The target is the HTH crp-type domain-containing protein from Gemmobacter aquaticus.

Target sequence: MARKSSTLVAVSFTAVVEELKNLPQVATSLFDLMANNTEEHMLHGLDLLIQNPRKRMCSRLLTFAGRRVRQPPPVSVSIPISQDELALTSCMSRQTVNQALGEFVSDGICALRYGEISIQDTRRLAEIVSGD

Starting binder sequence: SLYQKLKLEAPDIFYYNPERARKSKEILEALSHLESIEIQIEAGESDDEIVEKVEKALKEAPPSVLGGPNASPEYAVDNVFFFAVPN

Co-folded model of the target and the binder:
């Protein structure tokens, strides 16, 4: 679901490639953007393979927090996401999401604000995913 | 698929990230002289509605954007690059 109104622009692929031959810094920026998007997309997909809802929620929060294959997320971070958006993108019911987040809040791992989830210590989420 | 390509190239139409959108806009601005088509995405549109809207727009796009006069809709998807820009 589109969270915000936006404009999608489609440009000829061959025209972009031709133009980037003369714009190496722009080409580098595009490749960096695409590489980050690709890794993020793969990690979001891999999260859905986790069957345990509590562990899946932790891994989803870590992915949104910026965790990558070779890069841990910031220790403390706020994620601008609603509980409805989190439920939808995680293939979990709103009730399941609320229950897991409630446990994390009770344990001091997260704090909830309107349209935002603040993670106090991402390492504690990582311990839950790994079975600690 | 068009859905997967959109998530890779223009994820901000589904889940807006201001830092990512700014980078996408800066790149697009450097390429602003290139011929393009624009598709308006409204808040609250479902993923399926967005994909259908984009498919329709690609069918109606000028051949210069799609890589030739005989491009099929599926082939047309491979012939474009997508950028998301905030309104």
């Amino acid at each position: 679901m589109a969270r915000k109104s936006s404009t999608l622009v489609a440009v000829s692929f061959t025209a972009v490639v031709e133009e980037l031959k003369n714009l190496p810094q722009v080409a580098t920026s595009l490749f960096d953007l695409m590489a980050n998007n690709t890794e993020e997309h793969m990690l979001h997909g891999l999260d859905l393979l986790i069957q345990n809802p509590r562990k899946r929620m932790c891994s989803r929060l870590l992915t949104f927090a910026g965790r990558r294959v070779r890069q841990p997320p910031p220790v403390s971070v706020s994620i601008p996401i609603s509980q409805d958006e989190l439920a939808l993108t995680s293939c979990m019911s709103r009730q399941t999401v609320n229950q897991a987040l409630g446990e994390f809040v009770s344990d001091g791992i997260c704090a909830l604000r309107y349209g935002e989830i603040s993670i106090q210590d991402t390492r504690r989420l990582a311990e839950i995913v790994s079975g600690d | 698929s068009l859905y997967q390509k959109l998530k890779l190239e223009a994820p901000d139409i589904f889940y807006y990230n201001p830092e990512r959108a700014r980078k996408s806009k800066e790149i697009l601005e450097a390429l602003s002289h290139l011929e393009s088509i624009e598709i308006q995405i409204e808040a609250g549109e479902s993923d399926d509605e967005i994909v259908e809207k984009v498919e329709k727009a690609l069918k109606e796009a000028p051949p210069s954007v799609l890589g030739g006069p005989n491009a099929s809709p599926e082939y047309a998807v491979d012939n474009v690059f997508f950028f998301a820009v905030p309104n």

All structures and binding effects described here are computational predictions, not experimental measurements.

## Mutant 1

The binder receives tyrosine in place of Val80 and leucine in place of Phe81. Both sit in its second strand, where Val80 touches target Ala10 and Phe81 lies against target Phe13, Leu30 and Met34. The pair is predicted to be neutral, so the starting design remains the running best. Tyr80 still meets Ala10, while Leu81 keeps only Leu30 and a backbone hydrogen bond to target Val11, which apparently suffices.

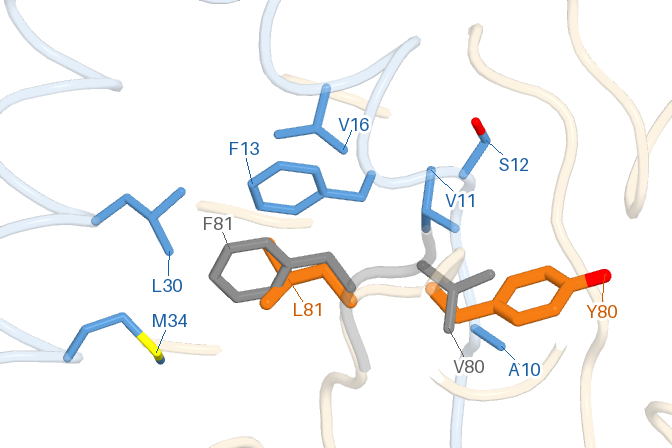
Leucine in place of Phe81 and tyrosine in place of Val80 near target Ala10, Phe13 and Leu30, with old side chains gray, new ones orange and target residues blue. Here and below, any dashes link polar atoms that lie close in one sampled model; the text counts only contacts that most of the models share.

## Mutant 2

Asparagine goes in place of both Ile27, which rests on target Ser29, Leu30 and Leu33, and Glu38, which touches target Thr7. The mutant ranks far worse. Asn38 keeps its contact, but Asn27 loses Leu30. A polar amide probably suits this leucine surface poorly, although neither mutation is tested alone.

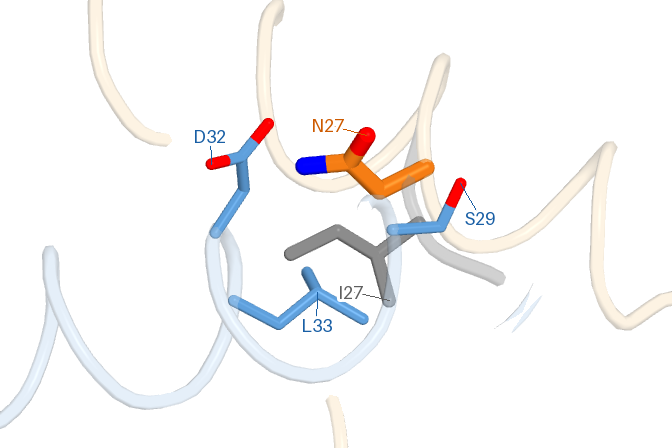
Asparagine in place of Ile27 beside target Ser29, Asp32 and Leu33, with the old binder overlaid on the new pose.

## Mutant 3

Leucine stands in place of both Phe14 and Ile50, which only graze the target's N-terminus. The change is predicted to be harmless but is not kept. Leu14 stays marginal and Leu50 makes no stable contact, suggesting that neither position contributes much.

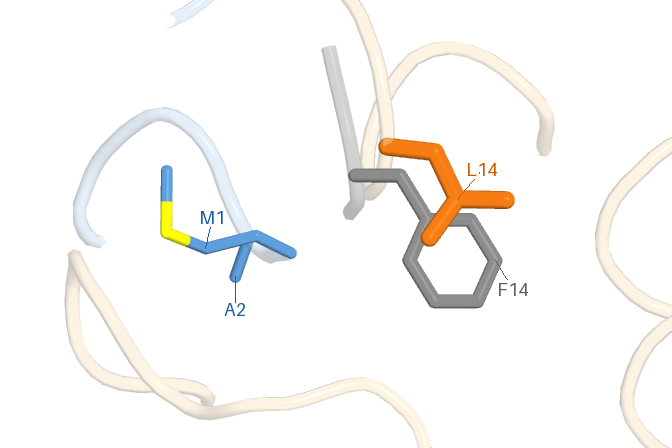
Leucine in place of Phe14 near target Met1 and Ala2.

## Mutant 4

This mutant has serine in place of Gln4, which hydrogen-bonds to target His41, and methionine in place of Glu45, whose backbone pairs with target Ala2. It ranks about level, leaving the running best unchanged. The His41 bond disappears and seems dispensable, while the backbone pairing survives the new side chain.

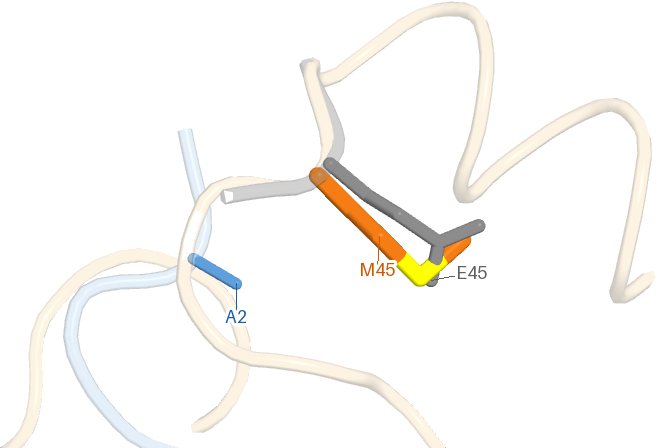
Methionine in place of Glu45 beside target Ala2.

## Mutant 5

Two loops change, with proline in place of Arg20, which forms a salt bridge with target Glu40, and arginine in place of Ser64, which grazes target Ser12. The mutant comes out ahead in the prediction and becomes the running best. Neither new residue holds a stable target contact, though binder Pro11 now meets Glu40. Proline may favorably stiffen its loop, but the contacts do not explain the gain.

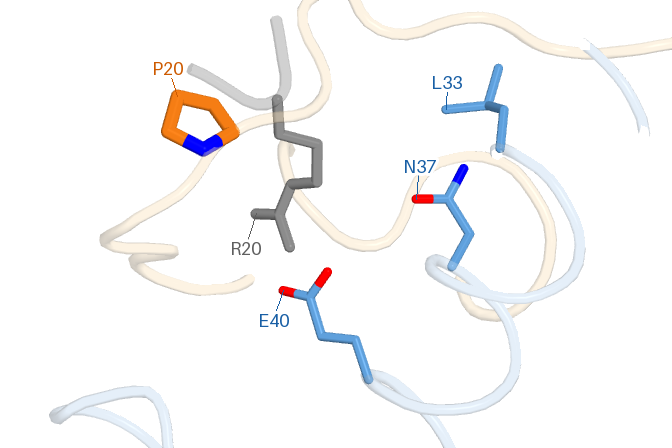
Proline in place of Arg20 near target Leu33, Asn37 and Glu40.

## Mutant 6

Leucine goes in place of Tyr15, which lies against target His44, and proline in place of Ala84, which skims target Thr7 and Leu8. Together they are predicted to be strongly deleterious. Those contacts persist, but binder Tyr16 loses target Ile79 and binder Asn17 loses its bond to target Arg68. The loop may shift, or proline may strain the second strand.

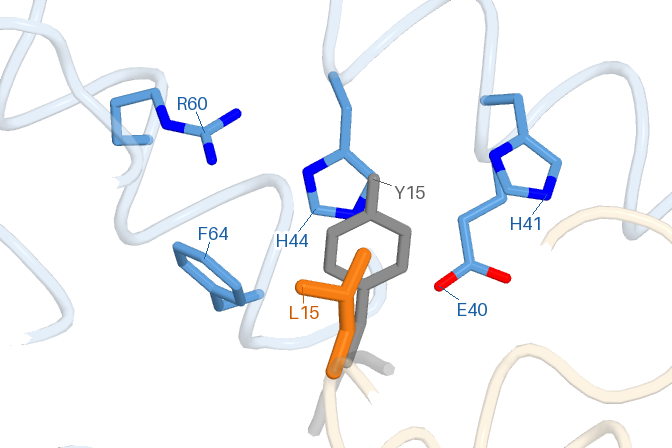
Leucine in place of Tyr15 near target Glu40, His41 and His44.

## Mutant 7

The mutations are valine in place of Tyr16, which nestles among target Arg3, Phe64, Ile79 and Pro80, and tyrosine in place of Asn79, whose backbone pairs with target Phe13. The mutant comes out far behind in the prediction. Tyr79 preserves the pairing, whereas Val16 reaches only Pro80. Valine is probably too short to cover this largely hydrophobic patch.

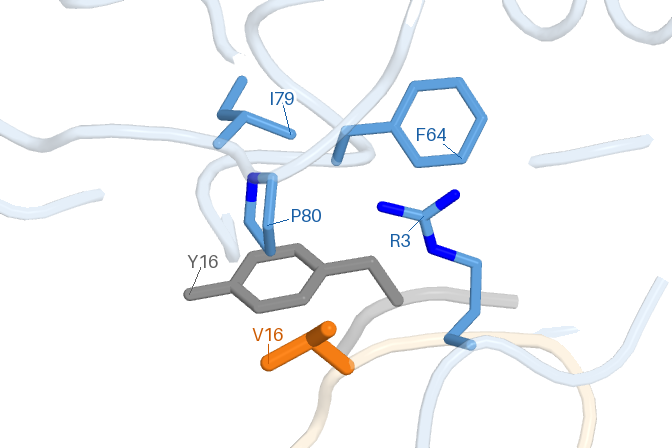
Valine in place of Tyr16 among target Arg3, Phe64, Ile79 and Pro80.

## Mutant 8

Both strands change, with threonine in place of Ile37 and tyrosine in place of Phe83. Their backbones pair with target Ala10 and Val9, respectively, and Phe83 also touches target Val11, Leu30 and Leu33. This mutant ranks better, and both mutations join the running best. The pairings remain, and Tyr83 lies against Val9 and Val11, leaving the leucines. Its more polar ring may fit better along the target strand, though Thr37 could also be responsible.

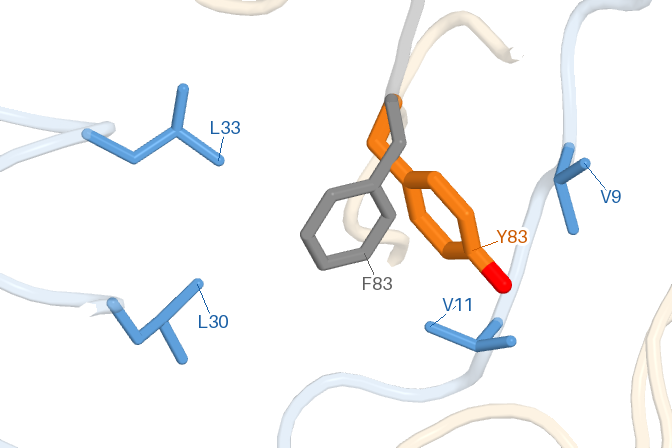
Tyrosine in place of Phe83 near target Val9, Val11, Leu30 and Leu33.

## Mutant 9

Glutamate goes in place of Asp12, which sits near the like-charged target Glu40, and methionine in place of Glu19, which grazes target Gln71. The combination is predicted to be very harmful. Glu12 escapes the repulsion and Met19 reaches target Leu33 and Asn36, but binder Glu9 and Pro11 lose contacts with target Asn37 and Glu40, respectively. A loop rearrangement may outweigh the gains.

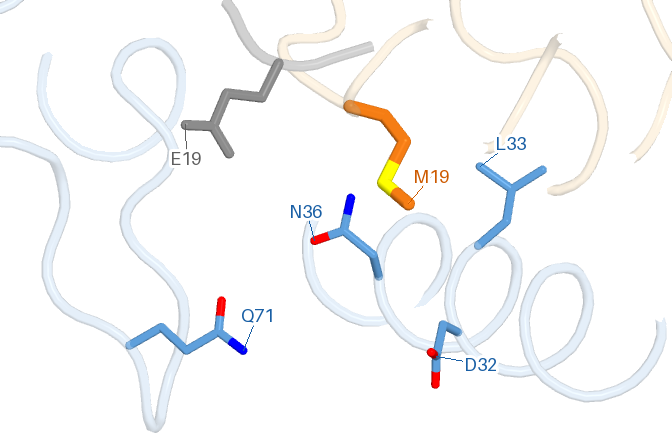
Methionine in place of Glu19 near target Leu33, Asn36 and Gln71.

## Mutant 10

This mutant carries proline in place of Ile39, which pairs with and leans on target Leu8, and glutamate in place of Asp47, which hydrogen-bonds to the backbone of target Met1. It ranks far worse. Glu47 loses its bond. Pro39 retains a backbone bond and contact with Leu8, but proline lacks an amide hydrogen and probably fits the first strand poorly.

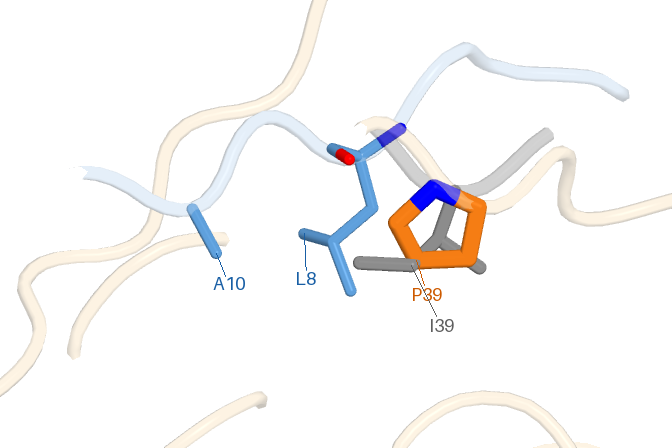
Proline in place of Ile39 beside target Leu8 and Ala10.

## Mutant 11

Leucine goes in place of Glu9, whose backbone bonds to target Asn37, and serine returns in place of Arg64, now grazing target Ser12. The mutant comes out behind in the prediction. Leu9 meets target Met34, the Asn37 bond passes to binder Leu8, and Ser64 stays peripheral. Binder Tyr15 and Asn17 lose contacts with target His41 and Glu40, respectively, which may contribute.

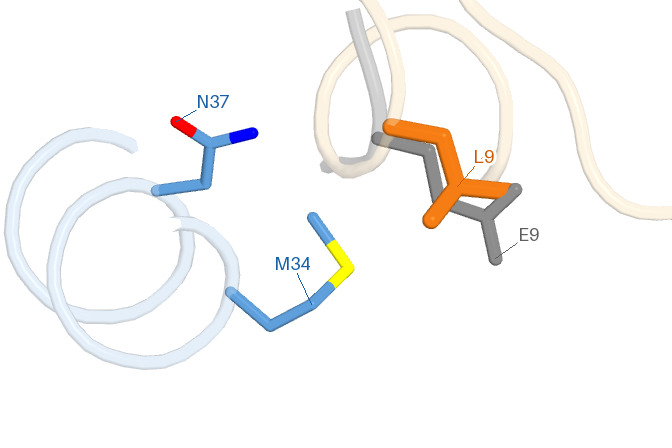
Leucine in place of Glu9 beside target Met34 and Asn37.

## Mutant 12

Arginine in place of Ala10 accompanies serine in place of Arg64; the old residues only skim target Leu8 and Ser12, respectively. The predicted effect is strongly deleterious. Arg10 hardly reaches target His41, Ser64 remains marginal, and binder Tyr15 and Tyr16 each lose a contact. Since the previous mutant shares Ser64 and suffers less, bulky Arg10 probably adds damage by displacing its loop.

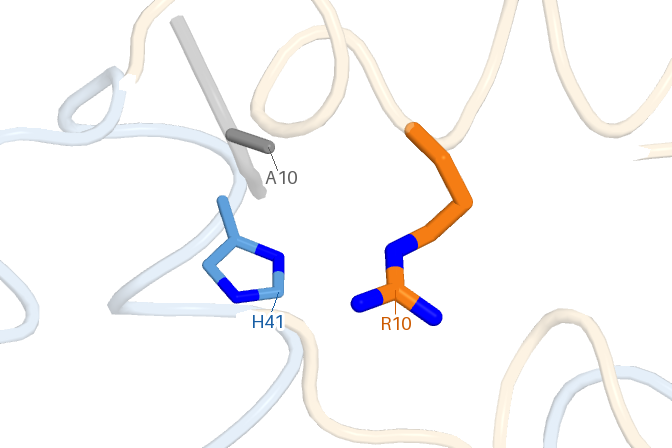
Arginine in place of Ala10 near target His41, with the old binder overlaid on the new pose.

## Mutant 13

Serine stands in place of Pro11, which touches target Asn37 and Glu40, and isoleucine in place of Phe81, which contacts target Val11, Phe13, Leu30 and Met34. The result ranks far worse. Ser11 hydrogen-bonds to both of proline's partners, while Ile81 trades Leu30 and Met34 for target Val16. The cost may lie in a looser loop or in losing Leu30, which the tolerated Leu81 retains.

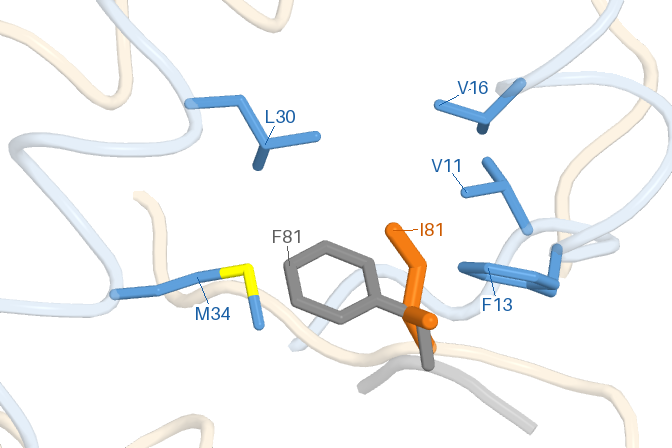
Isoleucine in place of Phe81 among target Val11, Phe13, Val16, Leu30 and Met34.

## Mutant 14

The binder takes isoleucine in place of Glu35, which grazes target Val11, and phenylalanine in place of Val80, which touches target Ala10. These mutations are predicted to be very harmful. Ile35 gains target Val9 and Phe80 keeps Ala10, but binder Tyr83 loses Val11. The earlier tolerance of Tyr80 points tentatively to Ile35, although the backgrounds differ.

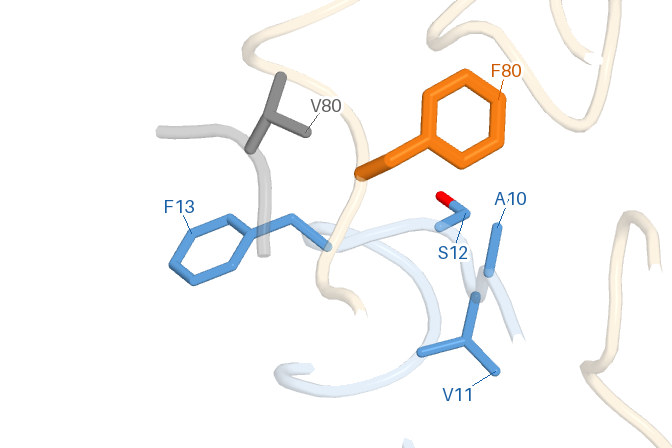
Phenylalanine in place of Val80 alongside target Ala10 to Phe13.

## Mutant 15

Arginine goes in place of Ile41, which pairs with target Ser6 and touches target Leu8, and leucine in place of Ala43, which contacts target Lys4 and Ser5. The mutant falls far behind in the prediction. Its pose is too uncertain to assign contacts. Charge beside Leu8 or extra bulk in the loop may disrupt strand pairing.

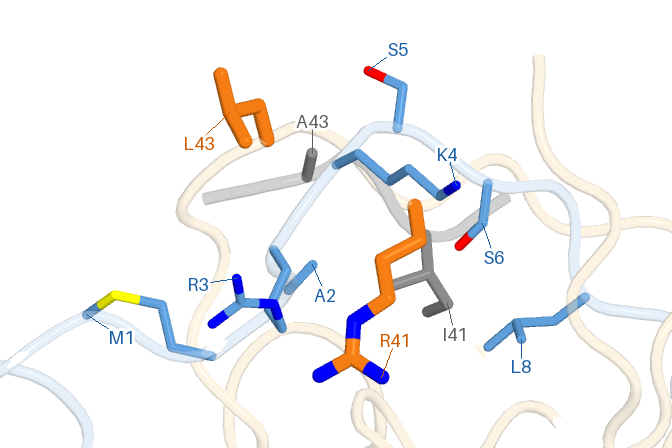
Arginine in place of Ile41 and leucine in place of Ala43, with target Met1 to Ser6 and Leu8.

## Mutant 16

This mutant has asparagine in place of Tyr16, which contacts target Arg3, Phe64, Ile79, Pro80 and Ile81, and valine in place of Glu42, which hydrogen-bonds to target Ser5. It ranks far worse. Val42 loses that bond, and Asn16 meets only target Arg3 and Lys4. As with Val16, uncovering the hydrophobic patch is a likely cause.

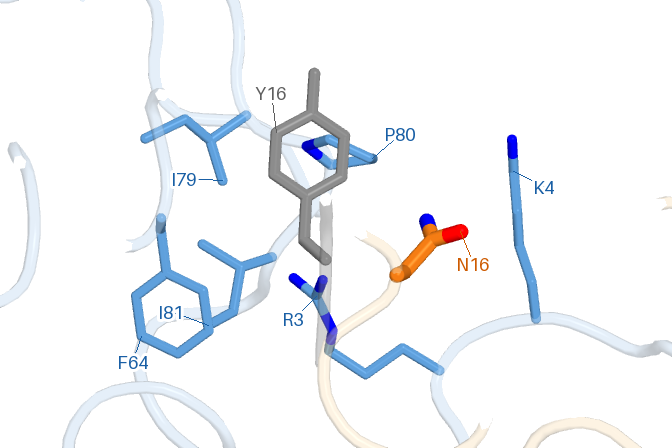
Asparagine in place of Tyr16 near target Arg3, Lys4, Phe64 and Ile79 to Ile81.

## Final design and target preferences

Mutant 8 is the overall best and ranks far better than the start. It carries proline in place of Arg20, threonine in place of Ile37, arginine in place of Ser64 and tyrosine in place of Phe83.

Final binder sequence: SLYQKLKLEAPDIFYYNPEPARKSKEILEALSHLESTEIQIEAGESDDEIVEKVEKALKEAPPRVLGGPNASPEYAVDNVFFYAVPN

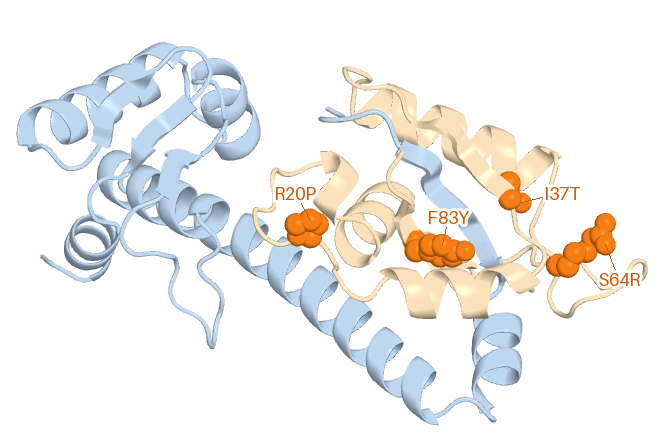
The final complex, with the target pale blue, the binder pale orange and side chains that differ from the start as orange spheres.

The predictions favor a binder that holds the target's N-terminal strand between two of its own, through backbone bonds from binder positions 37, 39 and 41 on one side and 79, 81, 83 and 85 on the other. Isoleucines at 39 and 41 cover target Leu8, and Thr37 with Tyr83 is a preferred pair.

Beyond the strands, they favor a large aromatic residue at binder position 16 against target Phe64 and Ile79 to Ile81, and hydrophobic side chains at 27 and 81 that reach target Leu30. The binder loop facing target Asn37 to His44 fares best with Ala10, Pro11, Asp12 and Tyr15 retained, and with Pro20 introduced together with Arg64.

They disfavor proline within the binder's strands, small residues at 16, a polar residue at 27, and bulky charged residues at 10 or 41; added hydrophobic contacts do not by themselves ensure a better rank. Because every mutant changes two residues, these single-position preferences remain inferences.